The binder covered a patch of beta strands and an adjoining loop on anti-silencing function protein 1, a histone chaperone, here from Naegleria. The surface mixed hydrophobic side chains with threonines and an arginine, and the binder was a nanobody of 120 residues.

Target sequence: MVNKVKIANVQIKNNPSPFTENIVMDVAVDCIEQINADLELEVVYVGNSENPQGDQVLDSVCVGPVKVGTNKFTLTAPPPNIEKIAAADLLDCTVLLLKVSYKNQLFTQVGYFVSNYYADPQLQENPPAQPVVDKLMRNLNDTPRVTTFSIDWD

Starting nanobody: EVQLVESGGGLVQAGGSLRLSCAASGFALSNYDVYWYRQAPGKEREWVAAIYIFAPPKYADSVKGRFTISRDNSKNTVYLQMNSLKPEDTAVYYCNVEANPLDEDEPDYWGQGTQVTVSS

Structure prediction before any mutation:
């Protein structure tokens, strides 16, 4: 089974960046065979994989019409709400997901490990109990994990 | 040097159980989605189960409730626990890590397979 649309490229702009900056993603997909609906894109921030109720949907958009061949889109998602991320989880490993669906069927998920850190040496050595948001940096790892699911394209 | 090696196959009576292992060398399976496929003689290879990094595991309808996929990162191994086996489960079982379309240095990897035979 071959999906009619495949992820071709994702580029994270200005990475690493301050935690408070928007997450800007240039996305390219290859459409192999004509489709009759928009693609549904969702950007999700996972603060703790063992607590999915804490996940934050940062952006949710439809893109289209999708043409056979390469289609490019720019997504701009606001940063996650830091108050909804436990302080113990913030500086641990967190995750950003780009989810791509068709007719409410998830067919591609691009996952990044996210490191939130202080560049200031004093804050890095002695992290405060309350996050100093203005000094917090965010880095998405270079090689994301791509997961593909077979769906019904009709 | 990257290898996937399946083991644990064999002959078992219908209703019995087997646990397959997929051991990896040359890379850490904890960073990858891992799939089980099977191929019976004269049939096309079919997907059986998947364990993901960022999603719950998934199963083919034909094995739901009977098979369980799991991973042990300390042993760099993924398992397929197969319960309530049926003659229709007879096949060569393969583990697989799929190519990453966003990284040309991550191609498809397949094991050599392990035979499972379920007798009636």
């Amino acid at each position: 089974m071959v999906n009619k649309v495949k992820i071709a490229n994702v580029q994270i702009k200005n990475n690493p960046s301050p935690f408070t900056e928007n997450i800007v993603m240039d996305v390219a997909v290859d459409c192999i065979e004509q489709i009759n609906a928009d693609l549904e894109l969702e950007v999700v921030y996972v603060g703790n994989s063992e607590n999915p109720q804490g996940d934050q949907v940062l952006d949710s958009v439809c893109v289209g019409p999708v043409k056979v061949g390469t289609n490019k889109f720019t997504l701009t998602a606001p940063p996650p709400n830091i108050e909804k991320i436990a302080a113990a989880d913030l500086l641990d490993c967190t995750v950003l997901l780009l989810k791509v669906s068709y007719k409410n069927q998830l067919f591609t998920q691009v996952g990044y490990f996210v490191s939130n850190y202080y560049a200031d040496p004093q804050l890095q050595e002695n992290p405060p109990a309350q996050p100093v948001v203005d000094k917090l940096m965010r880095n998405l790892n270079d090689t994301p994990r791509v997961t593909t699911f077979s769906i019904d394209w009709d | 040097e990257v290898q996937l090696v399946e083991s644990g196959g064999g002959l078992v009576q219908a209703g019995g159980s087997l646990r397959l292992s997929c051991a990896a060398s040359g890379f850490a399976l904890s960073n990858y989605d891992v799939y089980w496929y099977r191929q019976a003689p004269g049939k096309e290879r079919e997907w059986v189960a998947a364990i993901y990094i960022f999603a719950p595991p998934k199963y083919a309808d034909s094995v739901k409730g009977r098979f369980t996929i799991s991973r042990d990162n300390s042993k760099n191994t993924v398992y397929l626990q197969m319960n309530s086996l049926k003659p229709e489960d007879t096949a060569v079982y393969y583990c697989n890590v799929e190519a990453n379309p966003l990284d040309e240095d991550e191609p498809d990897y397949w094991g050599q397979g392990t035979q499972v035979t379920v007798s009636s």

Numbering runs sequentially along each chain, not by an antibody scheme. All structures and binding effects here were model predictions, and experiments might disagree. Each variant was built on the best design up to that point, the working design.

## Phenylalanine 54 to aspartate

The binder's Phe54, in CDR2, lay against the target's Val95, Leu97, Gly111, Phe113 and Arg145, with a backbone hydrogen bond to Gln109. What happened to predicted binding with aspartate there was that it fell sharply.

Asp54 formed a salt bridge with Arg145 but gave up the other contacts. The binder gained contacts at the target's Thr148 and Ser150, while its Tyr32 and Glu106 lost Arg145. A small charged group was probably a poor substitute for a ring on this greasy patch.

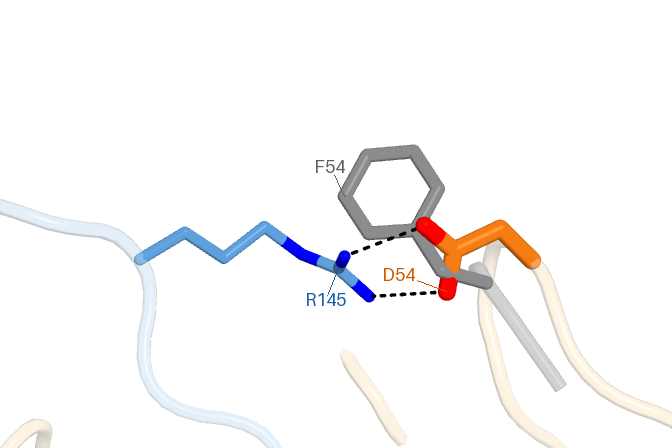
Phenylalanine 54 to aspartate near the target's Arg145, with the old binder laid onto the new pose; the old side chain is gray, the new one orange and the target blue. Only one of the repeated predictions is pictured each time, with dashes for its possible hydrogen bonds; the text counts only contacts that most of the models share.

## Phenylalanine 54 to glutamine

Glutamine, polar but uncharged, replaced the same ring beside the target's Val95, Leu97 and Phe113. Against the working design, the predicted advantage lay heavily with keeping phenylalanine.

The variant could not be placed reliably on the target. That suggested the trouble at this position went beyond charge.

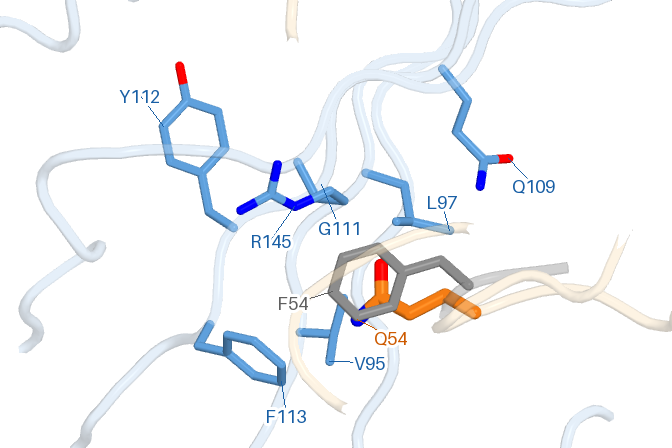
Phenylalanine 54 to glutamine, overlaid on the earlier pose, with the target's Val95, Leu97 and Phe113.

## Aspartate 33 to glycine

The binder's Asp33, in CDR1, hydrogen-bonded to the target's Thr147. The computed verdict on glycine was much worse binding.

No trustworthy binding geometry emerged. Glycine has no side chain to accept that bond and makes the backbone more flexible, and either could have mattered.

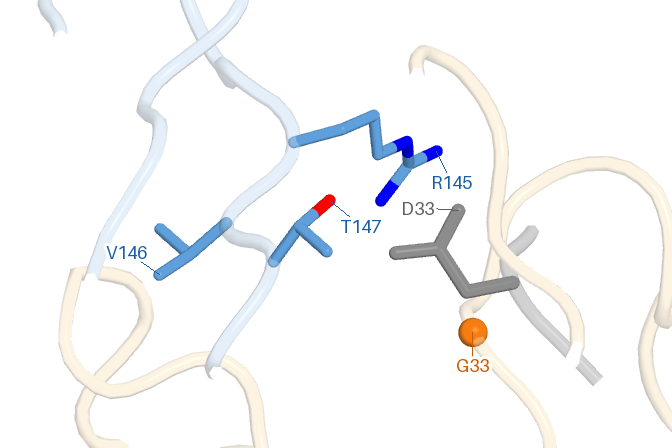
Aspartate 33 to glycine beside the target's Arg145, Val146 and Thr147.

## Isoleucine 53 to threonine

The binder's Ile53 only grazed the target's Phe113 and Arg145. With threonine present, the modelled hold loosened greatly.

Thr53 actually sat more snugly against both residues, so the contacts did not explain the loss. One possibility was that its hydroxyl was unwelcome beside an aromatic ring and the hydrocarbon stem of arginine.

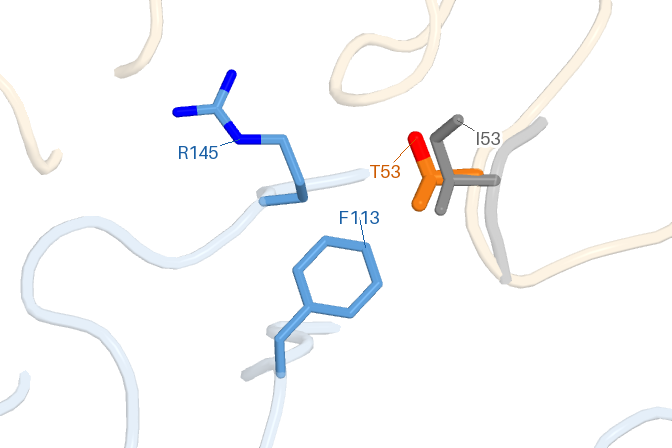
Isoleucine 53 to threonine beside the target's Phe113 and Arg145.

## Asparagine 31 to tyrosine

The binder's Asn31 reached the target through a backbone hydrogen bond to Arg145. With tyrosine in place, the variant outperformed the working design in predicted binding and took over from it.

Tyr31 kept the backbone bond and laid its ring against the target's Phe113. That aromatic contact may have helped, although a gain alone did not show it was necessary.

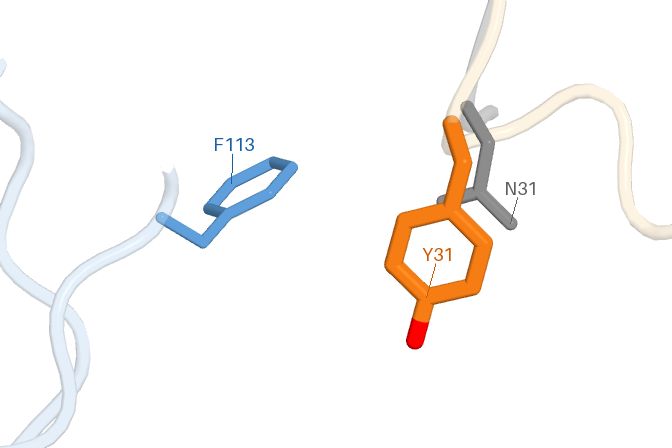
Asparagine 31 to tyrosine next to the target's Phe113.

## Aspartate 33 to histidine

Histidine replaced the binder's Asp33, the hydrogen-bond partner of the target's Thr147. My read of the prediction was a large loss in affinity.

The model found no convincing placement. Histidine can form hydrogen bonds, but it is bulkier and lacks the negative charge that may have suited a spot near the target's Arg145.

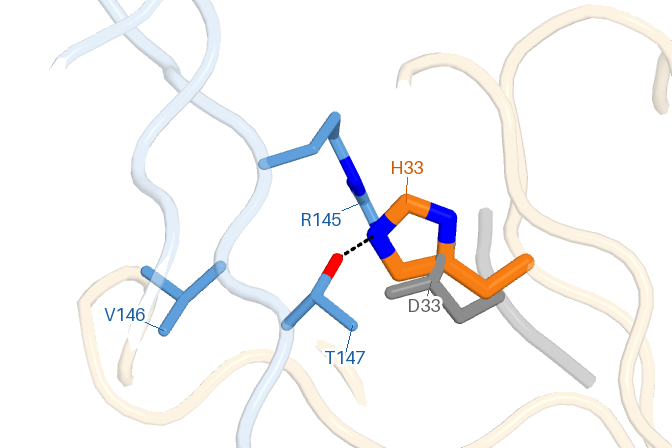
Aspartate 33 to histidine beside the target's Arg145, Val146 and Thr147.

## Swaps at 53, 54 and 106

This variant combined isoleucine 53 to valine, phenylalanine 54 to tryptophan and glutamate 106 to isoleucine. Ile53 had brushed the target's Phe113 and Arg145, Phe54 had covered the hydrophobic patch, and Glu106 had formed a salt bridge with Arg145. Predicted binding dropped steeply.

The complex was too uncertain to read contacts from. An oversized ring or the missing charge pair could have been responsible, but no single swap could be blamed.

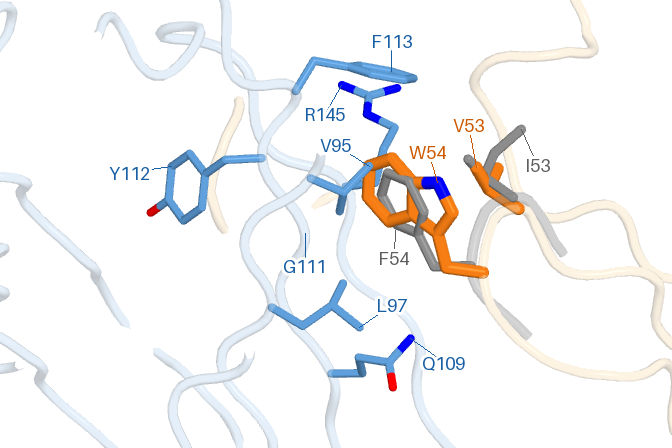
Phenylalanine 54 to tryptophan and isoleucine 53 to valine, with the target's Val95, Leu97, Phe113 and Arg145.

## Swaps at 28, 31 and 98

Next came alanine 28 to threonine, tyrosine 31 to asparagine and glutamate 98 to proline. Of the old residues, only Tyr31 steadily touched the target, at Phe113 and Arg145. The computed comparison was roughly a tie, and the working design stayed.

Asn31 merely skimmed those residues, Thr28 and Pro98 made no lasting contact, and the binder's Ile53 settled against Arg145. Since this undid an earlier gain at no clear cost, the other swaps may have compensated.

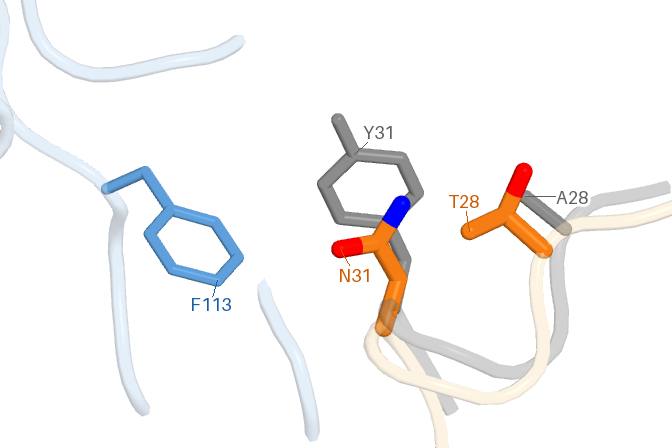
Tyrosine 31 to asparagine and alanine 28 to threonine, with the target's Phe113.

## Proline 101 to isoleucine

The binder's Pro101, in CDR3, rested on the target's Val146. With isoleucine, the verdict on modelled binding was far worse.

Ile101 still touched Val146, and the binder's Ile53 gained contact with Arg145. However, the hydrogen bonds from the binder's Tyr31 backbone to Arg145 and from its Asp103 to the target's Thr143 disappeared. Proline's rigidity probably held the loop in a shape that supported the wider interface.

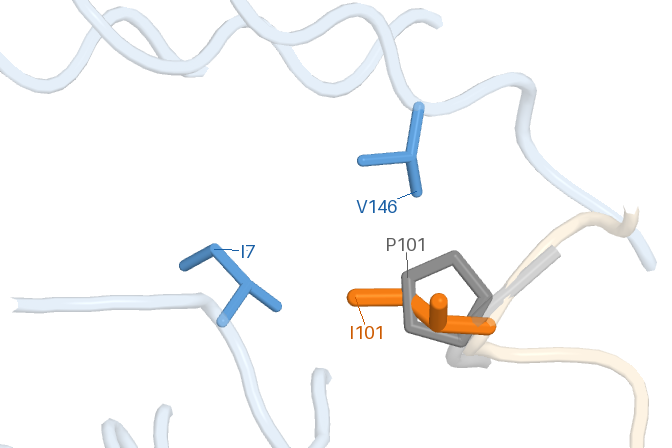
Proline 101 to isoleucine near the target's Ile7 and Val146.

## Isoleucine 53 to valine

This time valine alone replaced the binder's Ile53, which had only light contact with the target's Phe113 and Arg145. The predicted hold tightened, and the variant became the working design.

Val53 nestled against both residues, and the binder's Leu102 picked up the target's Ala8. Valine is shaped much like threonine but has no hydroxyl, so the site seemed to prefer something both compact and nonpolar.

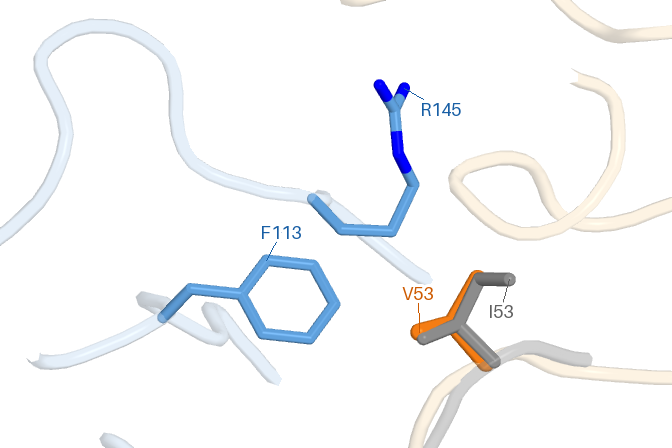
Isoleucine 53 to valine beside the target's Phe113 and Arg145.

## Phenylalanine 54 to leucine

Leucine offered a nonaromatic hydrocarbon in place of the binder's ring on the target's Val95, Leu97, Gly111 and Phe113. The variant badly underperformed the working design in the prediction.

Its position on the target was left unresolved. Hydrophobicity alone was apparently not enough, and the patch probably needed the size and flat face of phenylalanine.

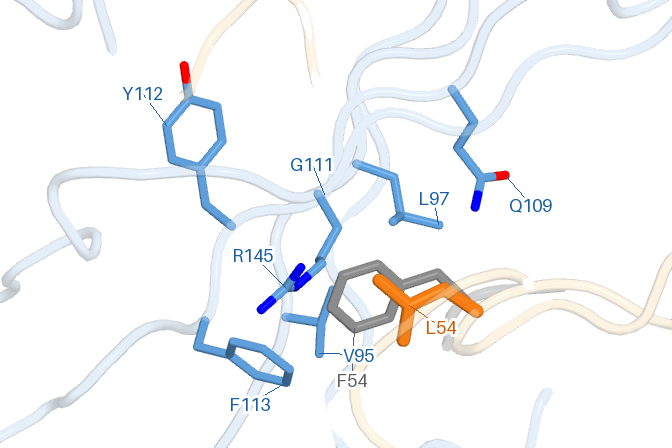
Phenylalanine 54 to leucine, with the target's Val95, Leu97, Gly111 and Phe113.

## Tyrosine 32 to asparagine

The binder's Tyr32 leaned against the target's Arg145. I read the computed result for asparagine as a loss in affinity.

Asn32 hydrogen-bonded to Arg145, but the binder's Asp33 and Val53 no longer pressed against that arginine, and Tyr31 lost its backbone bond to it. An aromatic face suits arginine's flat, charged tip and may have held it in place for these neighbors.

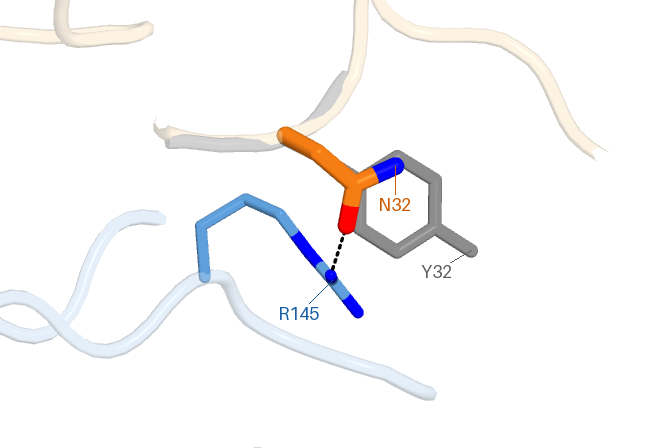
Tyrosine 32 to asparagine beside the target's Arg145.

## Swaps at 30, 98 and 102

This variant joined serine 30 to arginine, glutamate 98 to proline and leucine 102 to isoleucine. Ser30 and Glu98 had no stable target contact, while Leu102 touched the target's Ala8, Asn9, Val10 and Val146. Predicted binding went up, and all three swaps entered the working design.

Ile102 kept Ala8, Asn9 and Val146, left Val10, and reached the target's Ile7 and Pro144. Arg30 and Pro98 stayed clear of the target. A better hydrophobic fit or a stiffer CDR3 was plausible, but the gain belonged to the set.

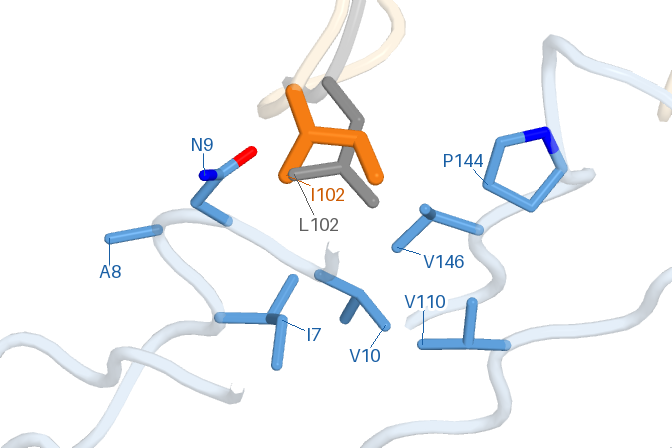
Leucine 102 to isoleucine, with the target's Ile7, Ala8, Asn9, Val10, Pro144 and Val146.

## Aspartate 33 to tryptophan

By now the binder's Asp33 lay against the target's Arg145 as well as bonding to Thr147. Tryptophan versus the working design gave a wide predicted advantage to the working design.

No dependable complex was obtained. With glycine, histidine and tryptophan all faring poorly, the position appeared to need a short, negatively charged hydrogen-bond acceptor.

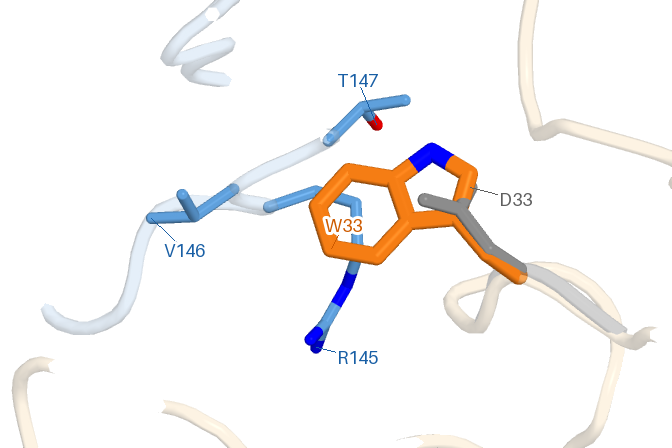
Aspartate 33 to tryptophan, overlaid on the earlier pose, with the target's Arg145, Val146 and Thr147.

## Swaps at 31, 32 and 52

These swaps were tyrosine 31 to arginine, tyrosine 32 to serine and tyrosine 52 to phenylalanine. Tyr31 had touched the target's Phe113 and Arg145, Tyr32 its Arg145, and Tyr52 its Thr147 and Phe149. The computed verdict was much weaker binding.

Arg31 and Phe52 preserved the old contacts, while Ser32 hardly reached Arg145. Losing the ring at 32 fitted the earlier asparagine result, though the added positive charge or the missing hydroxyl at 52 could also have contributed.

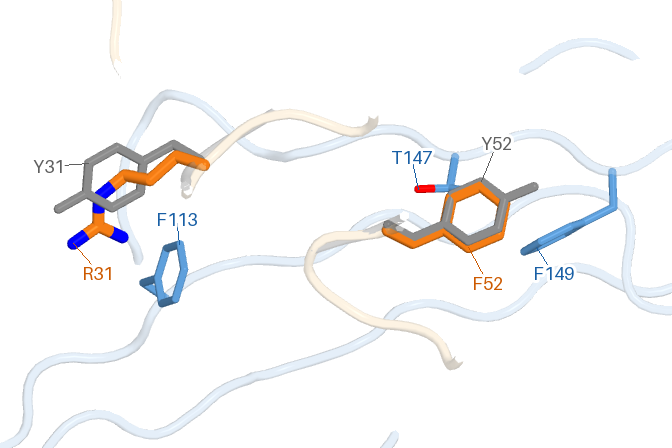
Tyrosine 31 to arginine and tyrosine 52 to phenylalanine, with the target's Phe113, Thr147 and Phe149.

## Tyrosine 31 to glutamate

The binder's Tyr31 had its ring on the target's Phe113 and its backbone bonded to Arg145. With glutamate present, the predicted hold stayed about the same, and tyrosine was retained.

Glu31 kept the backbone bond but lost Phe113. The ring was therefore apparently dispensable here, perhaps because a negative charge near Arg145 made up for it.

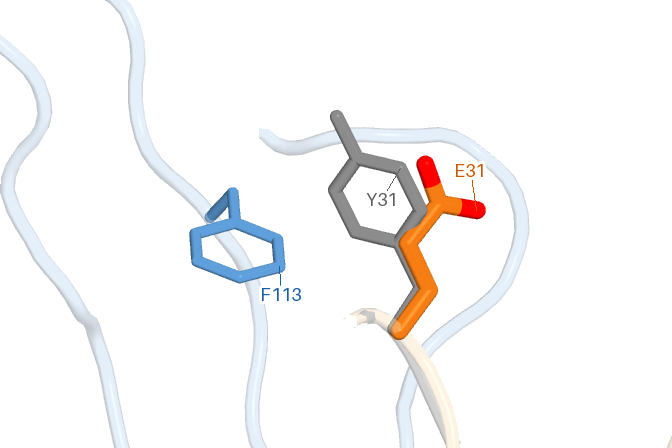
Tyrosine 31 to glutamate near the target's Phe113.

## What the target wanted

The best design carried serine 30 to arginine, asparagine 31 to tyrosine, isoleucine 53 to valine, glutamate 98 to proline and leucine 102 to isoleucine. It was predicted to bind far better than the start, with a confidently modelled interface.

Final nanobody: EVQLVESGGGLVQAGGSLRLSCAASGFALRYYDVYWYRQAPGKEREWVAAIYVFAPPKYADSVKGRFTISRDNSKNTVYLQMNSLKPEDTAVYYCNVPANPIDEDEPDYWGQGTQVTVSS

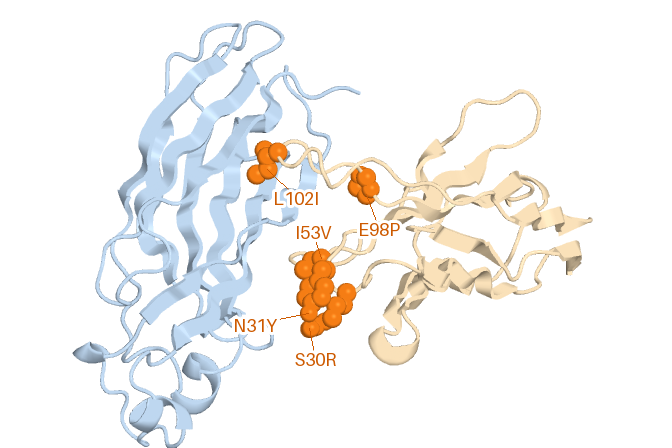
The final complex, with the target pale blue, the binder pale orange and the side chains that differ from the start as orange spheres.

The predictions favored phenylalanine at binder position 54 on the target's hydrophobic patch, with a compact, nonpolar valine at 53. Around the target's Arg145 and Thr147, they favored an aromatic ring at 32 and aspartate at 33. Position 31 was more forgiving, with tyrosine and glutamate about equal.

In CDR3, they favored a rigid proline at 101, and a branched hydrophobic residue at 102 suited the target's Ala8 and Val146. The binder's Tyr52 and Lys58 on the target's Phe149, Asn100 and Asp103 along the target's loop, and Glu106 at Arg145 completed the interface, though none was tested alone.

The predictions argued against polar or smaller residues at 54, a hydroxyl at 53, removing or enlarging the side chain at 33, and giving up the ring at 32 or the proline at 101. A new hydrogen bond or salt bridge did not make up for a lost ring at 32 or 54.